Substitutions in a minibinder against a DUF3892 domain protein

The target is the DUF3892 domain-containing protein from Corynebacterium phocae.

Target sequence, possibly a single domain of the protein: MHMKNMTGNTTNWAADLIEGDTQQGRIVSIQRPEGHLVRAKIGGKTHEMTSEKGQAFNMDTITDWVRTLPAQ

Starting minibinder sequence: NNSSIFKAIREFGPVIDAVLDIFTTIVRANPGMSRKGKKRLKRTFVRRMVRLLKRYSKASDATIDQLGDLVAELSDAIIDDIDSQ

All structures and binding effects here are computed estimates, which only experiments could confirm.

The first candidate carries I78F, in helix 3 of the binder, where isoleucine rests against target I30. The I78F variant is predicted to bind the target worse than the starting design. It cannot be placed reliably on the target, so its contacts are unknown; perhaps the rigid ring is too large for the space isoleucine occupies. The starting design remains the parent sequence, meaning the best design so far, on which the next substitution is made.

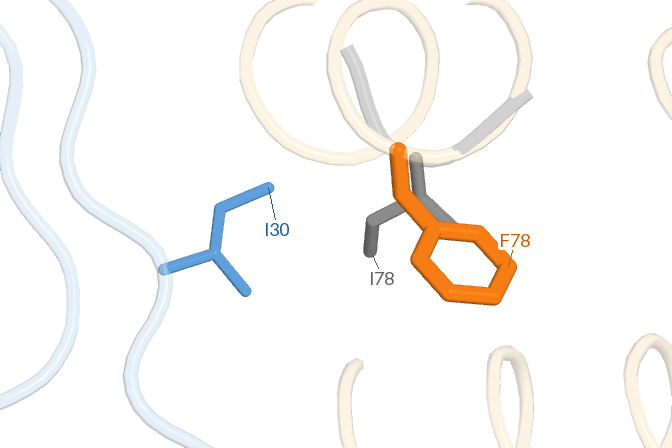
I78F beside target I30, with the old side chain in gray, the new one in orange and the target's residues in blue. Throughout, dashed lines are the polar contacts of just the one model drawn; a bond that most other predictions lack is treated as absent in the text.

Also in helix 3, L70M replaces a leucine that touches T7 in a target loop. With L70M, predicted binding suffers, and L70 stays. Again no trustworthy bound arrangement emerges. Both residues are hydrophobic, so one guess is that leucine's branched shape suits this spot better than a flexible, unbranched chain.

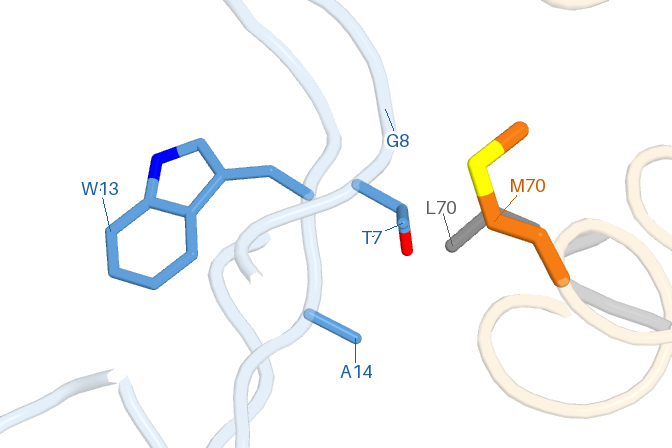
L70M with target T7, G8, W13 and A14.

T24R changes a threonine in binder helix 1 that has no consistent contact with the target. Once T24R is made, the modelled interaction is greatly strengthened. The arginine lies against target R32 and P33, where a strand gives way to a loop. Its long side chain probably reaches a surface that threonine cannot, and the packing seems to outweigh any repulsion from target R32. T24R becomes part of the parent sequence.

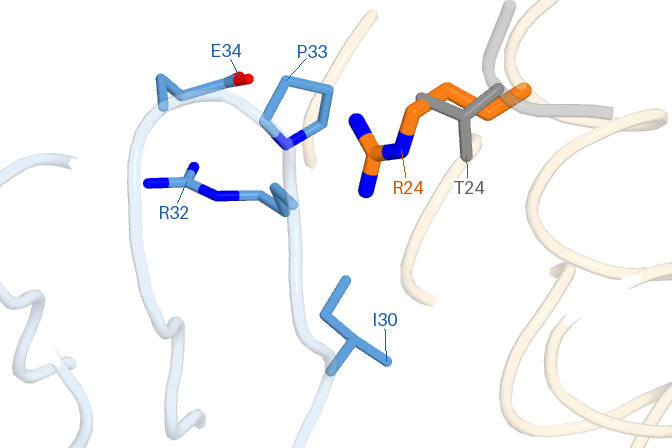
T24R with target I30, R32, P33 and E34.

In the binder's N-terminal loop, N2L replaces an asparagine that only grazes target M6. N2L registers as making little difference to predicted affinity. The leucine finds no lasting partner on the target, which suggests that added hydrophobicity is of little use unless it settles against something. The parent sequence keeps N2.

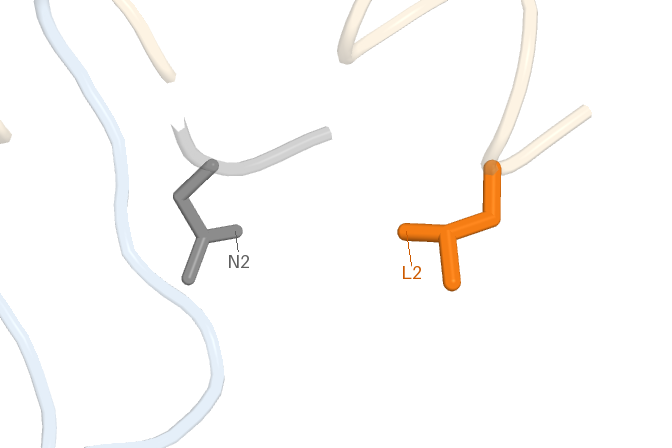
N2L, with the old binder laid onto the new pose and no target residue near enough to draw.

L74W enlarges a helix 3 leucine that sits against the target's strand residues N12, V28 and I30. This variant is computed to bind far less strongly than the parent sequence. Tryptophan keeps those partners, adds packing on target W13 and hydrogen bonds to that residue's backbone, but the binder shifts. Binder I9 and A77 gain packing on target N9 and R39 respectively, and binder R24 forms a salt bridge with target E34. Meanwhile, binder G13 and D17 lose their hydrogen bonds to target N9, and binder L20 leaves target N12. The bulky ring probably dislodges helix 1, at a cost the new contacts do not repay. L74 stays.

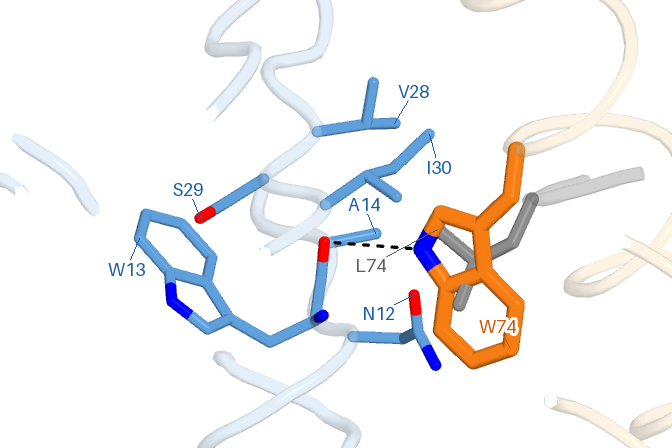
L74W with target N12, W13, A14, V28, S29 and I30.

E73Y replaces a helix 3 glutamate that forms a salt bridge with target R26 and leans on target V28. In the predictions, E73Y appears to compromise binding severely. Tyrosine packs against target A14, R26 and V28, but it has no negative charge to offer the arginine. The missing salt bridge is the likely cause, and E73 is retained.

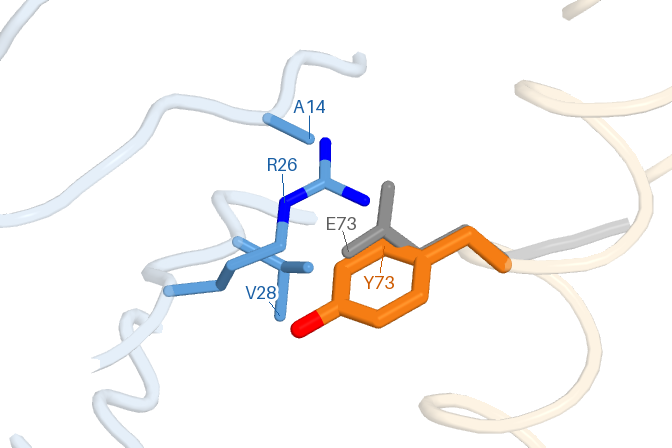
E73Y with target A14, R26 and V28.

R24W exchanges the helix 1 arginine lying on target R32 and P33 for an aromatic residue. The R24W variant is expected to bind the target worse than the parent sequence. Tryptophan touches the same residues, so the contacts alone do not explain the loss. Arginine's flexibility, or its positive charge near target E34, may matter. R24 remains.

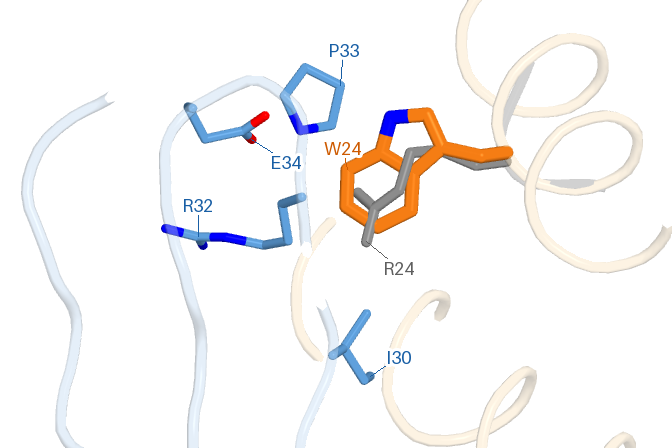
R24W with target I30, R32, P33 and E34.

N2W puts tryptophan in place of the binder's loop asparagine that brushes target M6. With N2W, predicted binding improves. The ring settles against M59 in a target helix. Further along, binder F6 gains packing on target T10 and W13, and binder I16 meets target G8 as binder I9 loses its packing there. A large ring may anchor the N-terminal loop and help its neighbours seat themselves, which leucine apparently does not achieve. N2W joins T24R in the parent sequence.

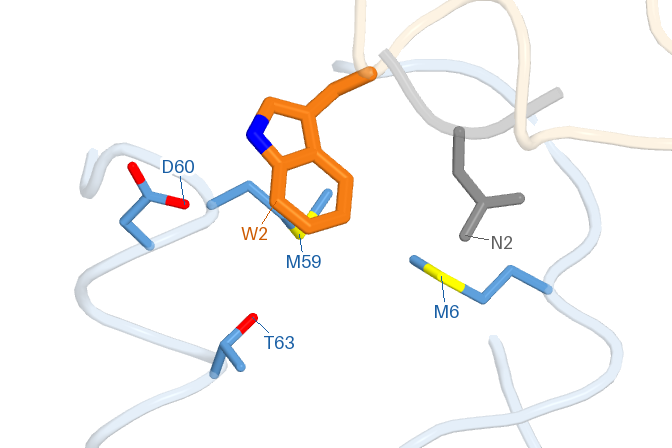
N2W with target M6, M59, D60 and T63.

W2D swaps that tryptophan, resting on target M59, for a small acidic residue. Once W2D is made, the modelled interaction is undermined. Aspartate holds no stable contact, and binder F6 and I16 both lose their packing on target G8, although binder R24 gains a hydrogen bond to the backbone of target Q31. This fits the idea that the ring anchors the loop. W2 is kept.

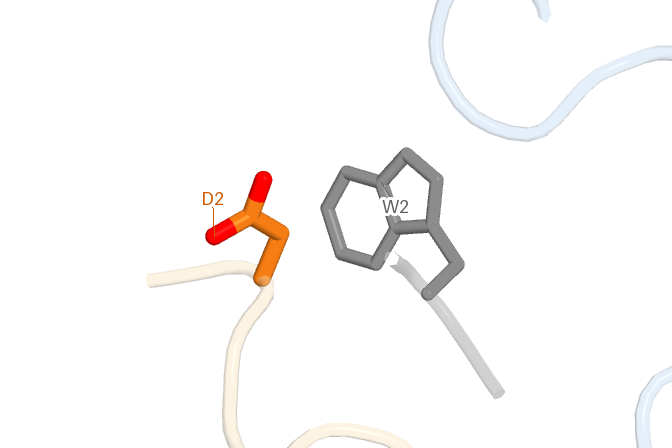
W2D, with the old binder laid onto the new pose and no target residue near enough to draw.

I9L alters a binder loop residue in only glancing contact with target T7 and G8. I9L registers as a gain in predicted affinity. Leucine touches the same residues just as lightly, and binder I78 loses its packing on target I30, so the contacts do not account for the improvement. Moving the side chain's branch away from the backbone might ease the loop's conformation, but that is conjecture. I9L is carried forward with N2W and T24R.

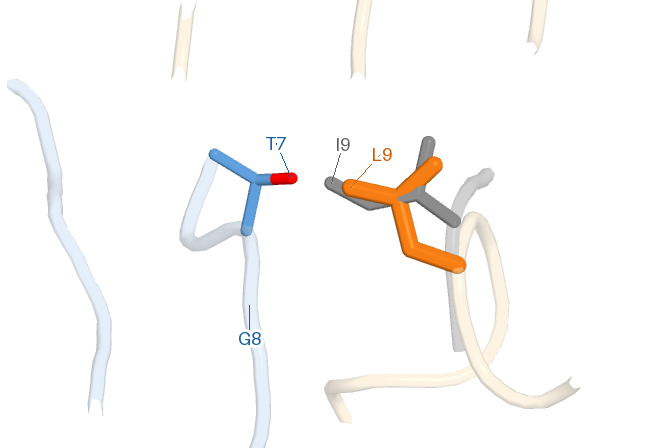
I9L with target T7 and G8.

In the same binder loop, S3N replaces a serine that skims target T10. The variant is computed to bind about as strongly as the parent sequence. Asparagine also just skims T10, and one small polar residue probably serves as well as another at this edge of the interface. The substitution is not adopted.

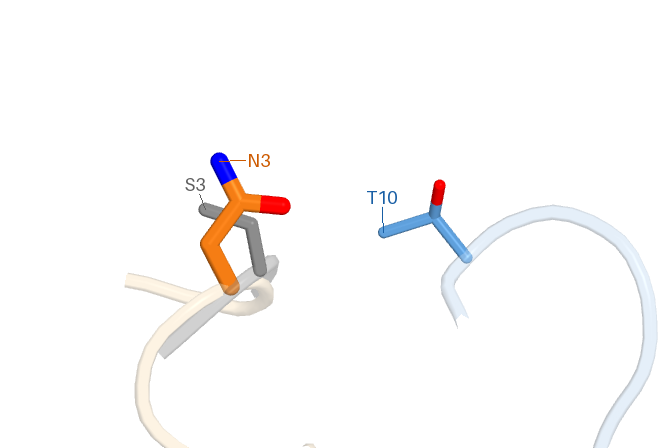
S3N with target T10.

At the binder's C terminus, Q85E puts a charge where glutamine hydrogen bonds to target E34. In the predictions, Q85E appears to be neutral. The hydrogen bond gives way to a close approach of like charges, and binder D81 loses its packing on target R32. These changes look unfavorable, but a chain end is often mobile and exposed to water, which may soften them. Q85 stays.

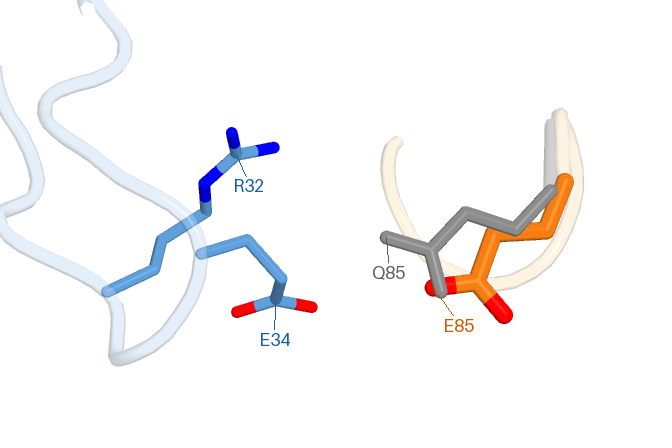
Q85E with target R32 and E34.

F6I replaces the binder's loop phenylalanine, which nestles against target M6, T7, G8, N9, T10 and W13. The F6I variant is predicted to bind the target far worse than the parent sequence. Isoleucine maintains no contact there, probably because a short side chain branched near the backbone cannot reach across the target loop as the ring does. F6 is retained.

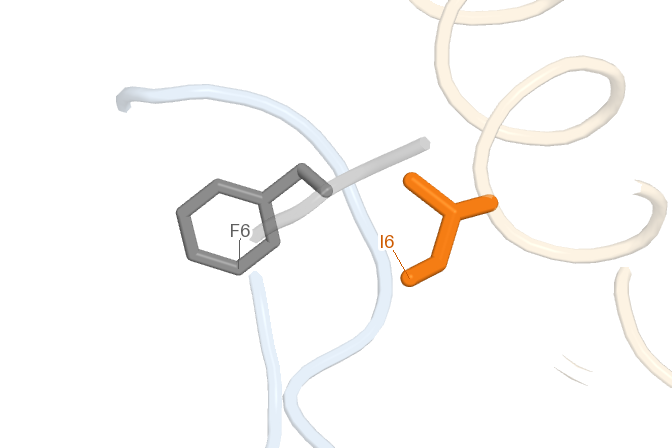
F6I, with the old binder laid onto the new pose and no target residue near enough to draw.

W2L puts a smaller hydrophobic residue in place of the binder tryptophan on target M59. With W2L, predicted binding suffers. In this background leucine does reach target T10 and M59, so merely touching M59 is not enough. The broad face of tryptophan probably gives better packing, consistent with leucine's earlier tie with asparagine. The parent sequence keeps W2.

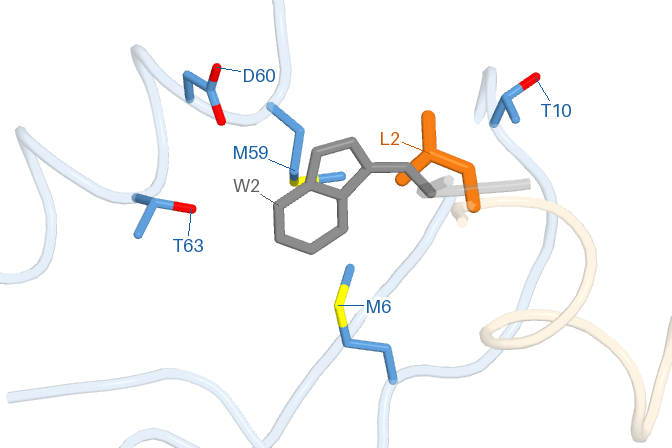
W2L with target M6, T10, M59, D60 and T63.

F6L places leucine where the binder's phenylalanine covers target M6 through T10 and W13. Once F6L is made, the modelled interaction is badly undermined. Leucine holds on to only target N9 and T10. Elsewhere, binder R24 gains a hydrogen bond to the backbone of target Q31, and binder Q85 loses its bond to target E34. Reduced coverage of the target loop is the likeliest explanation, and F6 stays.

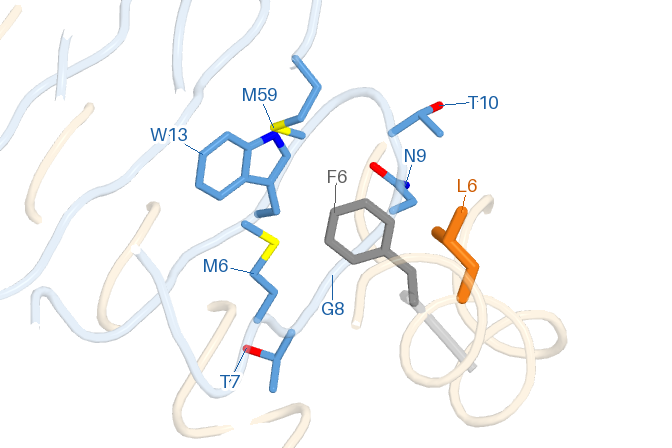
F6L with target M6 through T10, W13 and M59.

F6M offers a long, flexible side chain in place of the same ring against the target loop and W13. This variant is computed to bind less strongly than the parent sequence. Methionine packs only against target N9, while binder I5 picks up target T7. The loss is milder than with isoleucine or leucine, perhaps because flexibility lets the binder loop adjust, but the substitution is set aside.

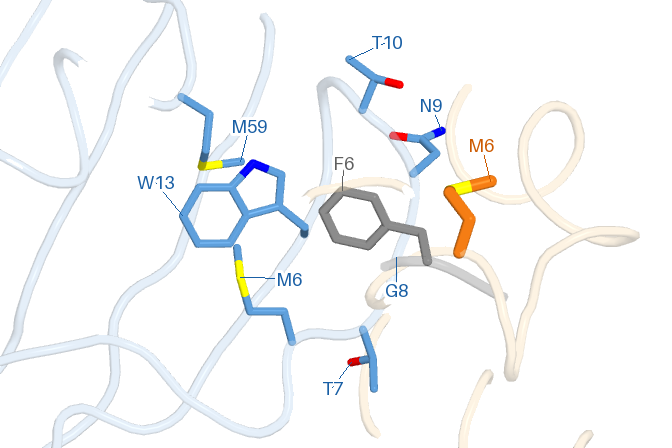
F6M with target M6 through T10, W13 and M59.

F6W keeps an aromatic residue at this binder position but enlarges the ring that meets target M6 through T10 and W13. In the predictions, F6W appears to compromise binding severely. Tryptophan only grazes target T10, although binder W2 gains packing on target M6. Aromatic character alone therefore seems insufficient, and the site probably selects for phenylalanine's size and shape. F6 remains.

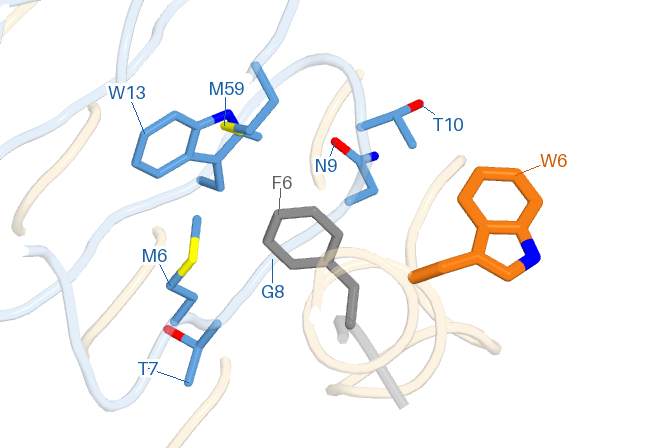
F6W with target M6 through T10, W13 and M59.

L74Y introduces tyrosine where the helix 3 leucine meets target N12, V28 and I30. The L74Y variant is expected to bind the target far worse than the parent sequence. No dependable placement is found, so there are no contacts to interpret. Together with L74W, the result suggests that this site has too little room for a large aromatic residue. L74 is kept.

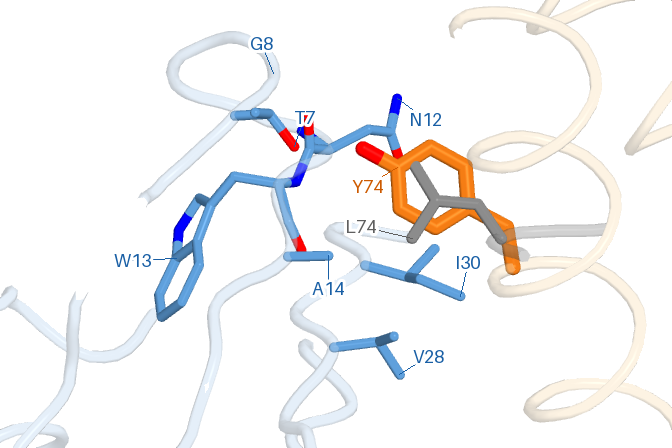
L74Y with target T7, G8, N12, W13, A14, V28 and I30.

The best design overall carries N2W/I9L/T24R. It is predicted to bind far better than the starting design, and its interface is modelled with confidence.

Final minibinder sequence: NWSSIFKALREFGPVIDAVLDIFRTIVRANPGMSRKGKKRLKRTFVRRMVRLLKRYSKASDATIDQLGDLVAELSDAIIDDIDSQ

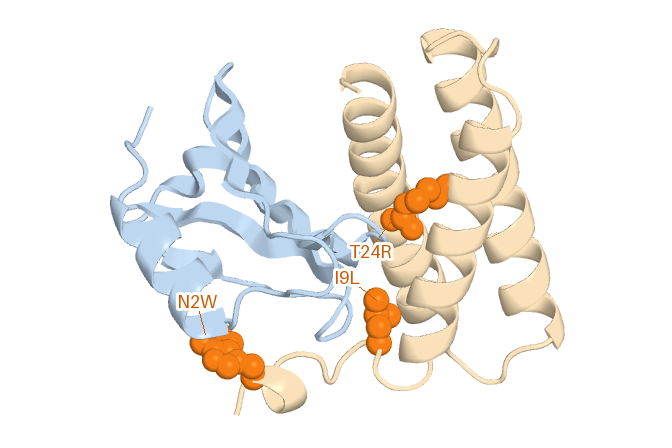
The whole final complex, with the target in pale blue, the binder in pale orange and the side chains of N2W/I9L/T24R as orange spheres.

Against this target, the predictions favor a binder whose N-terminal loop offers well-fitted aromatic residues: tryptophan at position 2 for target M59, and phenylalanine at position 6 for target M6 through T10 and W13. Leucine is preferred to isoleucine at position 9, for reasons the contacts leave open.

In helix 1, they favor arginine at position 24, reaching target R32 and P33. In helix 3, they favor leucine at 74 against target N12, V28 and I30, glutamate at 73 to pair with target R26, and leucine at 70 against target T7. Isoleucine is preferred to phenylalanine at 78, although its packing on the target is absent from the final model. That model also has hydrogen bonds from binder G13 and D17 to target N9, and salt bridges from binder R28, D80 and D81 to target E34, K41 and R32 respectively, though no substitution tests these positions.

The predictions argue against adding aromatic bulk at binder positions 24, 74 and 78, trading the charge at 73 for packing, using methionine at 70, shrinking W2, or replacing F6 with either an aliphatic residue or a larger ring. Positions 3 and 85 tolerate the polar changes tried. The favored places for a larger side chain are those, like 2 and 24, where the original residue falls short of the target's surface.